Biochemist: The target is a bacterial DUF5615 domain-containing protein, with this sequence: MKLLFDQNLSFKLVQRLTVSFPGSKHIRDFALVREMDESIWVFAAKNGFTIVSKDSDFVHLSMVQGHPPKVVHVRFGNCSTNTILDRMIAHEHAIKEFISDSDESFLVLE

The starting antibody Fv, numbered sequentially along each chain, is: VH: EVQLQQSGAELVKPGASVKLSCTSSGFTFTDYPSQWVKQRPEEGLEWIGRIYPKLGKTKYDPKFQGKATITVDTSSNTAYLQLNSLTSEDTALYYCTRDEYTADSFKEYWGQGTLVTVSA VL: DIQMTQSPASLSASVGETVTITCRASGNIDYALSWFQQKQGKSPQLLVYSADILVDGVPSRFSGSGSGTQYSLKINSLQPEDFGTYYCQHYNKDSVTFGGGTKLEIK

Predicted complex (target, then binder):
């Protein structure tokens, strides 16, 4: 279960989540920061990524188009990268169950 | 092997229009943009714009709004750049580019360039 | 709009030297920067993207670094094939902006 982190999340999260979510990447790893959200959407679907983002843009795409890809919307408020990391680890089981077993197209973490 | 083949050099008069082409080969899928870049000998590189073929959407640098029109024919894997109301400032080398995003890498391909010369 | 200021405009160096080219953005670009090499009569070629990620097949003597508004391309142990013009490029989903270029000439 590999995650693709949007620009609004630190690329440093990826290296610290390797044990929980092996194969995870940040959009900078593919130069995708210059791309429209729709292009990132298509890339994520083709390559088996679940998108992780702090803003609602990918949730709006998810509501219109469904999955794949699945979307994890991070709504932890203003907090450090370390806090985001800790909360993602705490939700590891929920995220993995969502990716593998759910028919839902997005998951909100708060 | 991926190659971008651009159309040949153009000699055109002021006020005319020209349409340049860029055909991709060895490229199996392109859900990603095709772009055009202008180069004058002493002015460096200028981005003209891009087209997103799947979305049918274009974006242009403001300097090229109304000057340039980018289109694509997906059946022939060809992108086009049309330049209108040509002046001496349009005399330049024009490159097409295409990106490739794979699970393993990012690559960017450039055509050989098309020289446009605007002369009275 | 982000403006890119590249320096130096020209640089003379000998084979074996180490050179550094810099690019300054008018605002924070958050690693959204590429470096290109253009040899005389050839198309530009991408060397580095996302500030510090080297394209496969580019020699390891090339490296990119920087953050915020300041970015650099370093070429260790300059080789004869490295002469040409270098451009930085900032990008986002709306636009692409090139630096003015650095002409690297053999001394």
């Amino acid at each position: 279960m590999k995650l693709l982190f949007d620009q609004n999340l630190s690329f440093k999260l990826v290296q610290r989540l390797t044990v929980s979510f092996p194969g995870s990447k940040h959009i900078r790893d593919f130069a995708l920061v210059r791309e429209m959200d729709e292009s990132i959407w298509v890339f994520a679907a083709k390559n088996g990524f679940t998108i992780v983002s702090k803003d609602s843009d990918f949730v709006h795409l998810s509501m219109v188009q469904g999955h794949p890809p699945k979307v994890v919307h991070v709504r932890f408020g203003n907090c450090s990268t370390n806090t985001i990391l800790d909360r993602m680890i705490a939700h590891e089981h929920a995220i993995k169950e969502f990716i593998s077993d759910s028919d839902e197209s997005f998951l909100v973490l708060e | 092997e991926v190659q971008l083949q651009q159309s040949g050099a153009e000699l055109v008069k002021p006020g005319a229009s020209v349409k340049l082409s860029c055909t991709s080969s060895g490229f199996t899928f392109t859900d990603y943009p095709s772009q055009w870049v202008k180069q004058r000998p002493e002015e460096g590189l200028e981005w003209i714009g891009r087209i997103y073929p799947k979305l049918g959407k274009t974006k242009y640098d403001p300097k090229f709004q109304g000057k340039a029109t980018i289109t694509v024919d997906t059946s022939s894997n060809t992108a086009y750049l049309q330049l209108n109301s040509l002046t001496s400032e349009d005399t330049a080398l024009y490159y097409c580019t295409r990106d490739e995003y794979t699970a393993d890498s990012f690559k960017e391909y450039w055509g050989q360039g098309t020289l446009v010369t605007v002369s009275a | 709009d982000i403006q890119m200021t590249q320096s130096p405009a020209s640089l003379s160096a000998s084979v074996g030297e180490t050179v550094t080219i810099t690019c300054r953005a008018s605002g924070n670009i958050d690693y959204a920067l590429s470096w290109f090499q253009q040899k005389q009569g050839k198309s530009p070629q991408l060397l580095v993207y996302s500030a510090d990620i080297l394209v496969d097949g580019v020699p390891s003597r090339f490296s990119g670094s920087g953050s915020g508004t300041q970015y650099s391309l370093k070429i260790n142990s300059l080789q004869p094939e490295d002469f040409g013009t270098y451009y930085c490029q900032h990008y986002n989903k709306d636009s692409v902006t090139f630096g003015g270029g650095t002409k690297l000439e053999i001394k």

All structures and outcomes here are computed predictions, untested by experiment.

What happens in the first round, with VH Y32F and VL V96W?

Structural biologist: Predicted binding is stronger, and this becomes the running best. Neither original residue has a steady contact, whereas VH Phe32 lies against target Leu32, Glu35 and Ser39, and VL Trp96 against target Arg34. Elsewhere, VH Ala103 gains a backbone hydrogen bond to target Asn47, and VH Asp31 loses its salt bridge to target Lys46. The added aromatic packing probably helps, though either ring could be responsible.

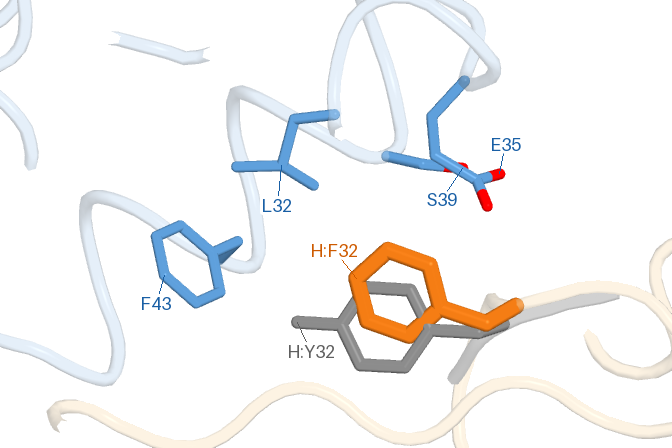
VH Y32F beside target Leu32, Glu35, Ser39 and Phe43, with the old side chain gray, the new one orange and the target blue. In every panel, a dashed line is a polar contact in that particular model; a bond that most other predictions lack is treated as absent in the text.

Biochemist: What about VH L55I with VL Y49D?

Structural biologist: That ranks far worse. VL Tyr49, a framework residue, covers target Asp29, Phe30 and Ala31 and hydrogen-bonds to the Asp29 backbone. Aspartate trades all this for a salt bridge to target Arg34, apparently a poor exchange. VH residue 55 only grazes the target either way.

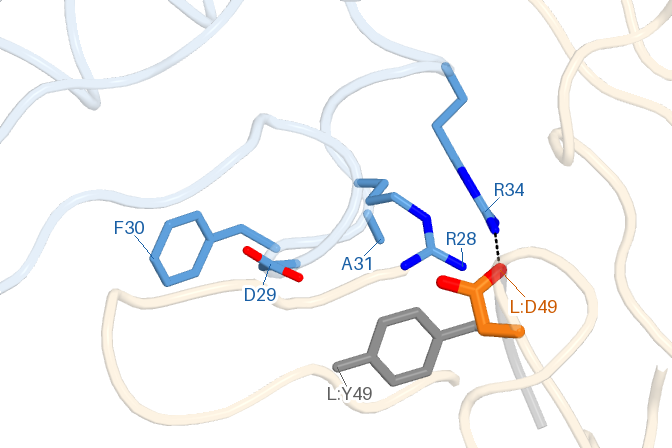
VL Y49D with target Arg28 to Ala31 and Arg34.

Biochemist: How do VH D31L, VH A103W and VL S50M fare?

Structural biologist: Predicted affinity decreases sharply. The original residues hydrogen-bond to target Ser39, Asn47 and Arg28, respectively. The variant cannot be placed on the target with confidence, so there are no new contacts to compare. The bulkier hydrophobic side chains may not fit, but I cannot single one out.

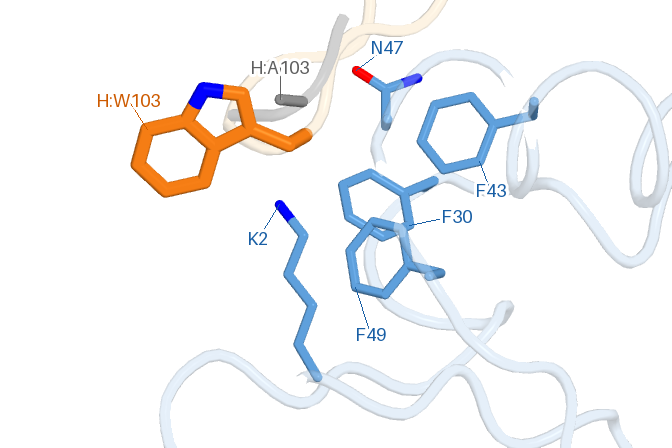
VH A103W with target Lys2, Phe30, Phe43, Asn47 and Phe49.

Biochemist: And VH P33G, VH A103E and VL A32Q?

Structural biologist: This design is predicted to bind more tightly, and all three substitutions carry forward. VH Pro33 rests against target Glu35, while glycine makes a backbone hydrogen bond to it, plausibly using the amide hydrogen that proline lacks. VL Gln32 packs against target Gln7 and Val33, where alanine only brushes Val33, and nearby VL Asp30 gains a backbone hydrogen bond to Gln7. VH Glu103 keeps the backbone bond to target Asn47. Their separate contributions are unknown.

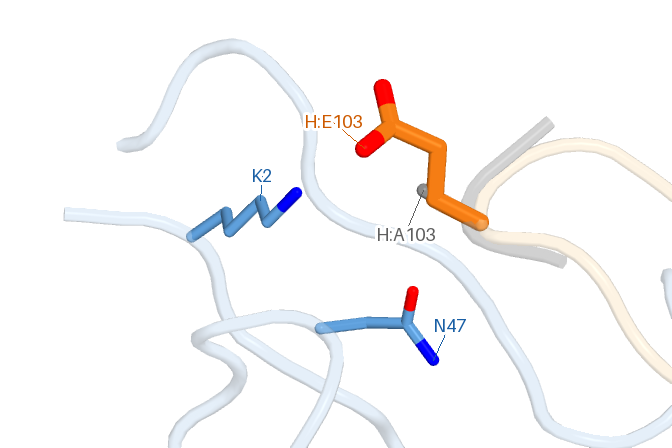
VH A103E with target Lys2 and Asn47.

Biochemist: What comes of VH G33K and VL Y49W?

Structural biologist: Predicted binding is weaker. VH Lys33 replaces the backbone bond to target Glu35 with a salt bridge, but brings its positive charge close to target Arg34. VL Trp49 still bonds to the target Asp29 backbone, though it no longer covers Phe30. The VL contacts with target Gln7 also disappear. Repulsion and lost contacts may outweigh the new bridge.

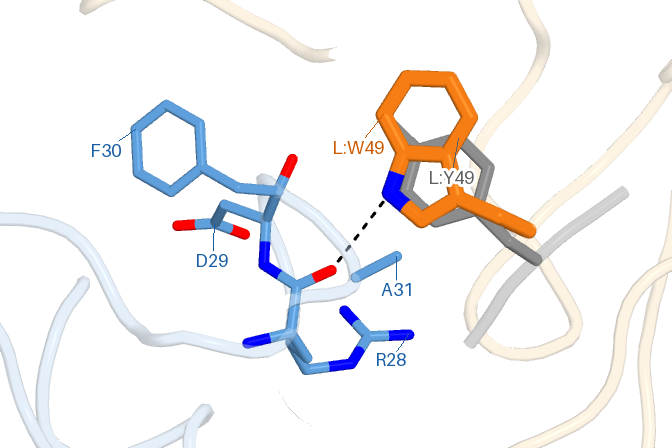
VL Y49W with target Arg28, Asp29, Phe30 and Ala31.

Biochemist: How about VH F32K, VL Y31W and VL Y49F?

Structural biologist: The combination is computed to be unfavorable. Lysine at VH 32 gives up the ring's packing against target Glu35, Ser39 and Phe43, and the backbone bonds from VH Gly33 and Glu103 go too. VL Phe49 still packs but has no hydroxyl to bond with the target Asp29 backbone. VL Trp31 meets target Phe11 as tyrosine does, so the other two substitutions look the likelier causes.

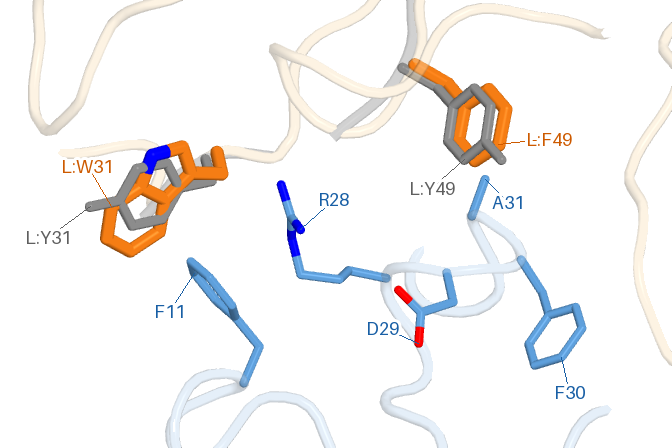
VL Y49F and Y31W with target Phe11 and Arg28 to Ala31.

Biochemist: What do VH S34V and VH Y101H do?

Structural biologist: Predicted affinity is about the same, so the running best stands. Like tyrosine, VH His101 hydrogen-bonds to target Glu35 and packs against Leu32 and Phe43. It exchanges packing on target Phe30 for a bond to that residue's backbone, and also reaches Ala31. Meanwhile, VH Glu103 loses its bond to target Asn47. VH residue 34 has no steady contact in either form.

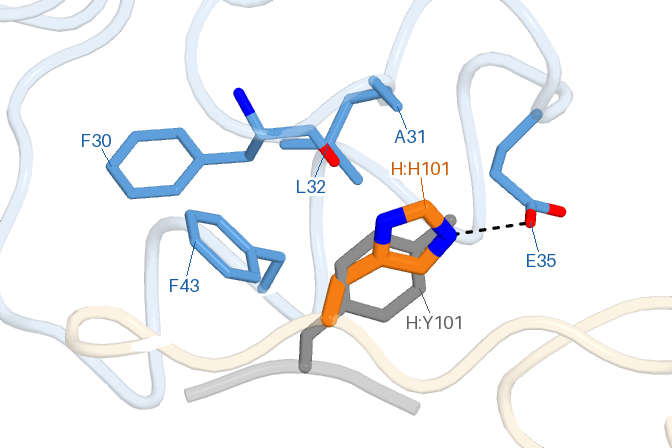
VH Y101H with target Phe30, Ala31, Leu32, Glu35 and Phe43.

Biochemist: And the round with VH L55S and VH E100D?

Structural biologist: It ranks about level and is not kept. VH Leu55 leans on target Glu38, while serine just skims Met36. Neither acid at VH 100 engages the target steadily. The leucine contact therefore seems to matter little.

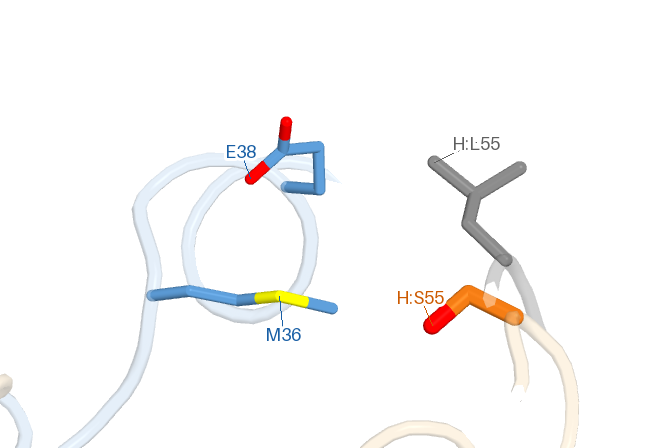
VH L55S with target Met36 and Glu38.

Biochemist: What follows from VH D99S with VH F106L?

Structural biologist: Predicted binding hardly changes, and the running best stays. VH Asp99 forms a salt bridge with target Arg34 but sits near the negative Glu35. Serine hydrogen-bonds to Arg34 instead, so losing both attraction and repulsion may even out. VH Leu106 packs against target Arg34 rather than Phe30 and Ala31, while VL Trp96 loses contact with that arginine.

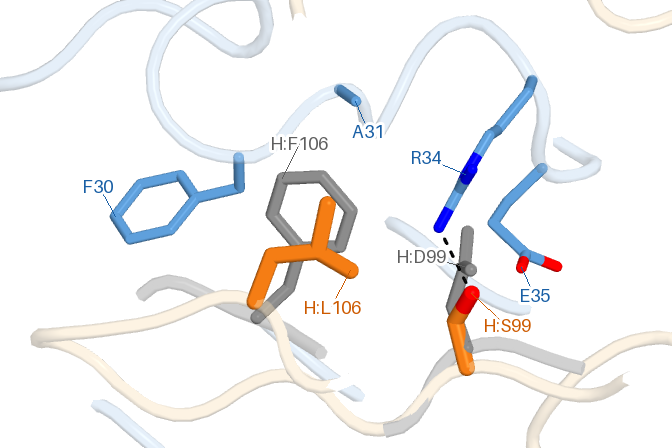
VH F106L and D99S with target Phe30, Ala31, Arg34 and Glu35.

Biochemist: How do VH G33P, VH E103A and VL Q32G compare?

Structural biologist: The design is predicted to bind more weakly. Proline at VH 33 removes the backbone bond to target Glu35. Glycine at VL 32 cannot reach target Gln7 or Val33, and VL Asp30 loses its backbone bond to Gln7. VH Ala103 still bonds to target Asn47. This nearly reverses the fourth round, supporting those substitutions as a group.

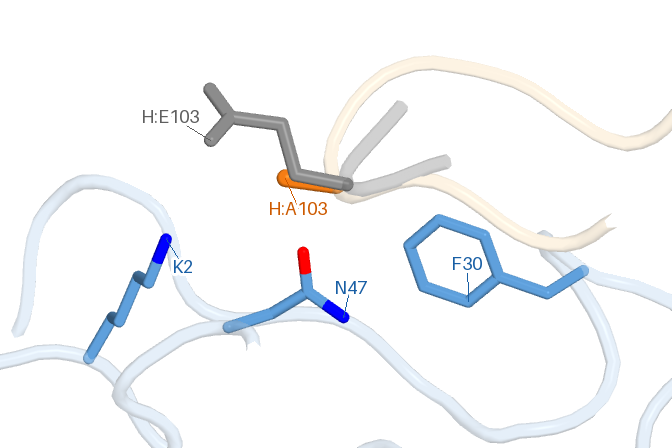
VH E103A with target Lys2, Phe30 and Asn47.

Biochemist: What about VH D31E and VL Y49R?

Structural biologist: Predicted affinity decreases. VH Glu31 keeps aspartate's contacts with target Ser39 and Val42 and adds a salt bridge to Lys46. VL Arg49 preserves the bond to the target Asp29 backbone but loses tyrosine's packing against Phe30 and Ala31. I infer that the hydrogen bond alone is not enough there.

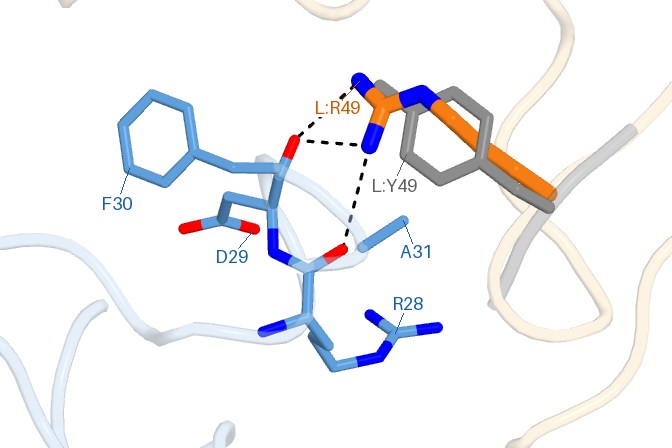
VL Y49R with target Arg28, Asp29, Phe30 and Ala31.

Biochemist: And VH F32L together with VL D30R?

Structural biologist: Predicted binding is much weaker. VH Leu32 only grazes target Glu35 and Ser39 and misses Phe43, suggesting that it cannot fill the space as the flat ring does. VL Arg30 loses aspartate's hydrogen bonds to target Gln7, and VL Gln32 slips off that residue too. Two separate patches suffer, and either could dominate.

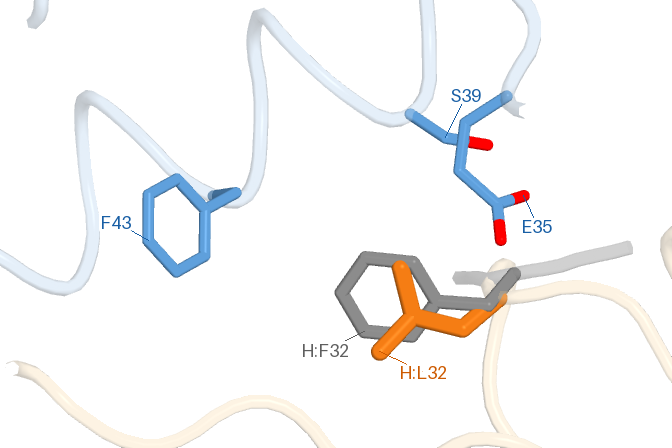
VH F32L with target Glu35, Ser39 and Phe43.

Biochemist: What happens with VH Y101H and VH S105G?

Structural biologist: Predicted affinity increases, making this the running best. VH His101 again bonds to the target Phe30 backbone while keeping tyrosine's bond to Glu35. VH residue 105 makes only glancing contact, with target Phe30 as serine and also Asp29 as glycine. Histidine brings no gain alongside VH S34V, so its partner seems to matter. Glycine might let the loop settle more easily, but the contacts do not explain the difference.

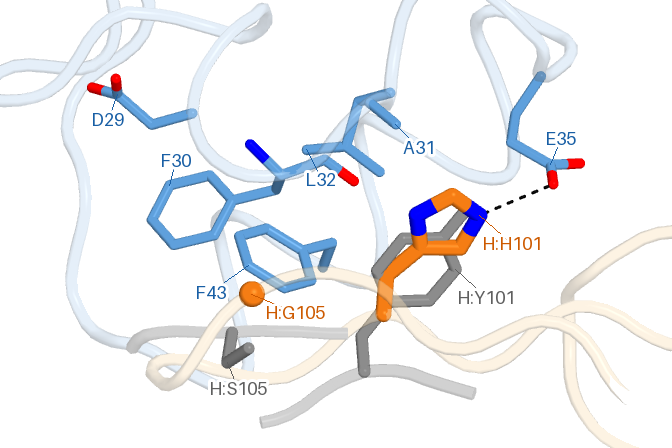
VH Y101H and S105G with target Asp29 to Leu32, Glu35 and Phe43.

Biochemist: How does VH G33K fare with VL S50K?

Structural biologist: It is computed to be strongly unfavorable. VL Ser50 hydrogen-bonds with target Arg28, and lysine gives up those bonds while gaining a salt bridge to Asp29. VH Lys33 again loses glycine's backbone bond and bridges to target Glu35 close to Arg34, and again the VL contacts with target Gln7 vanish. The new charge pairs seem poor replacements for close backbone bonding.

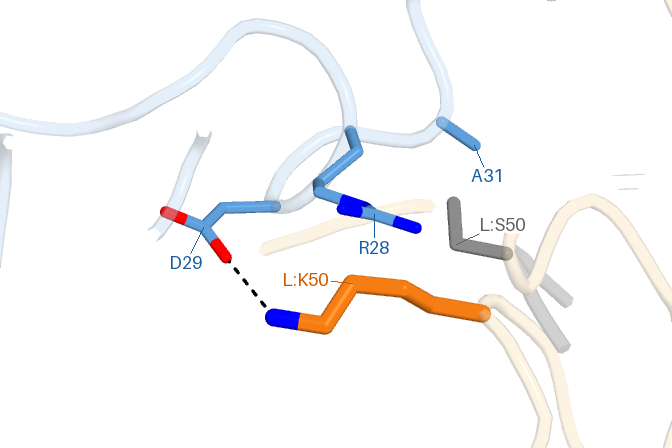
VL S50K with target Arg28, Asp29 and Ala31.

Biochemist: What of VH K54R, VH E103D and VL Q32M?

Structural biologist: Predicted affinity is essentially unchanged, and none is kept. The shorter VH Asp103 loses glutamate's salt bridge to target Lys2 and its packing against Asn47. VL Met32 covers target Gln7 and Val33 as glutamine does, so reach may matter more than polarity there. VH residue 54 goes from no steady contact to brushing target Val42.

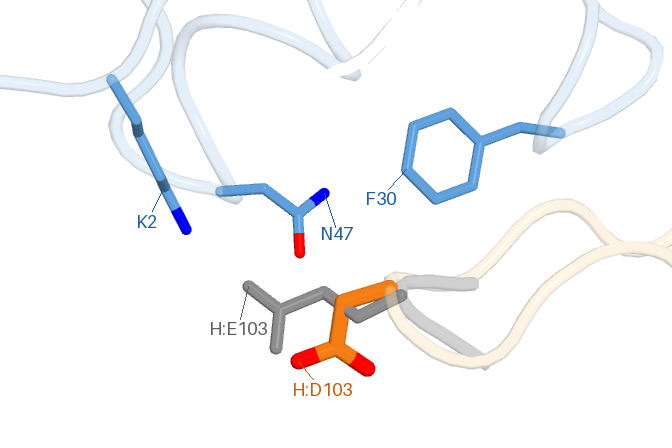
VH E103D with target Lys2, Phe30 and Asn47.

Biochemist: And VH T102F, VH E108D and VL I53M?

Structural biologist: That design is predicted to bind far more weakly. VH Glu108 forms a salt bridge with target Arg34, which aspartate, one methylene shorter, fails to make. VL Met53 keeps isoleucine's contact with target Arg28 and adds Asp29, while VH residue 102 stays at the fringe of target Phe30 and Phe43. The broken bridge is the most visible explanation, though it is not tested alone.

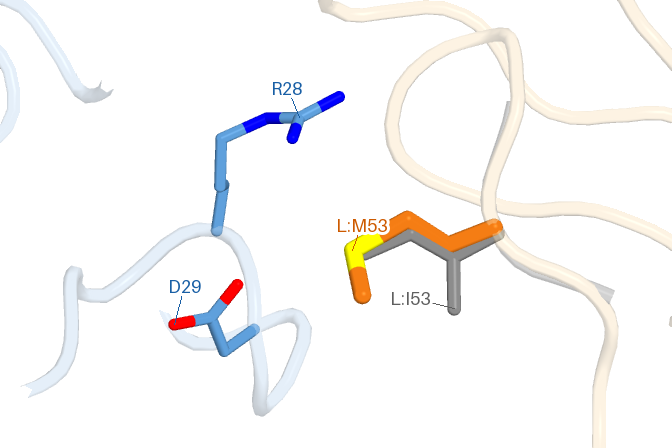
VL I53M with target Arg28 and Asp29.

Biochemist: What do VH D99G and VL W96Y give?

Structural biologist: They rank about the same, leaving the running best in place. Glycine at VH 99 removes both the salt bridge to target Arg34 and the like charge near Glu35. VL Tyr96 packs against Arg34 as tryptophan does and adds a bond to its backbone, and VH His101 now touches it too. These gains and losses may cancel.

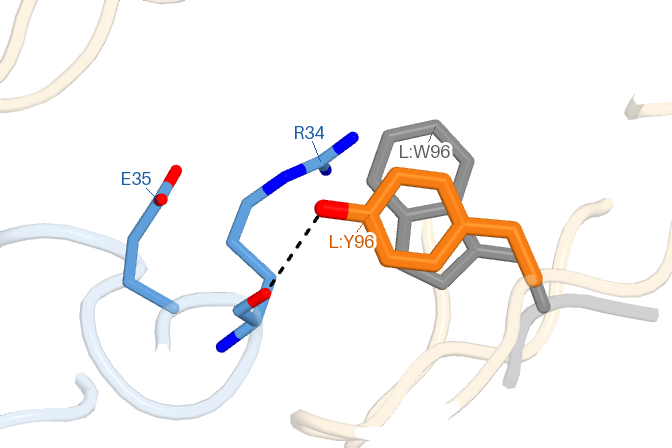
VL W96Y with target Arg34 and Glu35.

Biochemist: How about VH K57R with VL Y49N?

Structural biologist: This ranks worse. VH Arg57 reproduces lysine's packing against target Met36 and its salt bridge to Glu38. VL Asn49 still touches target Ala31 and gains a bond to Arg34, but loses tyrosine's packing and backbone bond at Asp29, which is the likelier cost.

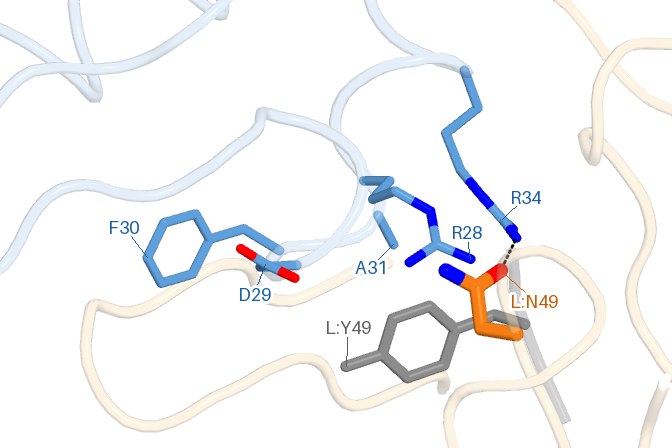
VL Y49N with target Arg28 to Ala31 and Arg34.

Biochemist: Which design is best overall?

Structural biologist: The one from round thirteen, which ranks far better than the start and has a confidently predicted interface. It carries VH Y32F, P33G, Y101H, A103E and S105G, plus VL A32Q and V96W.

Its sequence is: VH: EVQLQQSGAELVKPGASVKLSCTSSGFTFTDFGSQWVKQRPEEGLEWIGRIYPKLGKTKYDPKFQGKATITVDTSSNTAYLQLNSLTSEDTALYYCTRDEHTEDGFKEYWGQGTLVTVSA VL: DIQMTQSPASLSASVGETVTITCRASGNIDYQLSWFQQKQGKSPQLLVYSADILVDGVPSRFSGSGSGTQYSLKINSLQPEDFGTYYCQHYNKDSWTFGGGTKLEIK

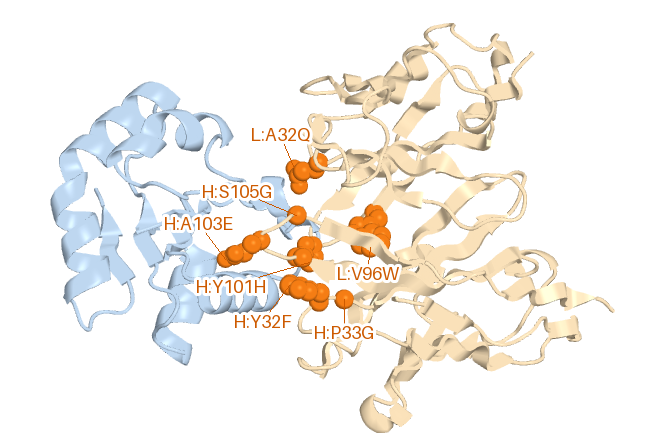
The whole final complex, with the target pale blue, the binder pale orange and side chains that differ from the start as orange spheres.

Biochemist: So what does this target want from a binder?

Structural biologist: The substitutions come in groups, so preferences at single positions are inferences. The predictions favor surrounding target Arg34 with aromatic rings at VL 91 and 96 and an acid long enough to reach it, glutamate at VH 108. Around target Glu35, they favor phenylalanine at VH 32, glycine at VH 33 and a hydrogen-bonding ring at VH 101, with histidine doing best alongside VH Gly105.

Along target Arg28 to Ala31, they favor VL Tyr49, which combines packing with a backbone hydrogen bond, and the small, polar VL Ser50. Target Gln7 is best served by VL Asp30 and a side chain with reach at VL 32, glutamine or methionine. VH 54, 55, 99 and 100 appear more tolerant.

The predictions argue against replacing VL Tyr49, even with another aromatic, against leucine or lysine at VH 32, against long side chains at VH 33 or VL 50, and against shortening VH Glu108. They also disfavor gaining a salt bridge at the expense of ring packing or backbone hydrogen bonds.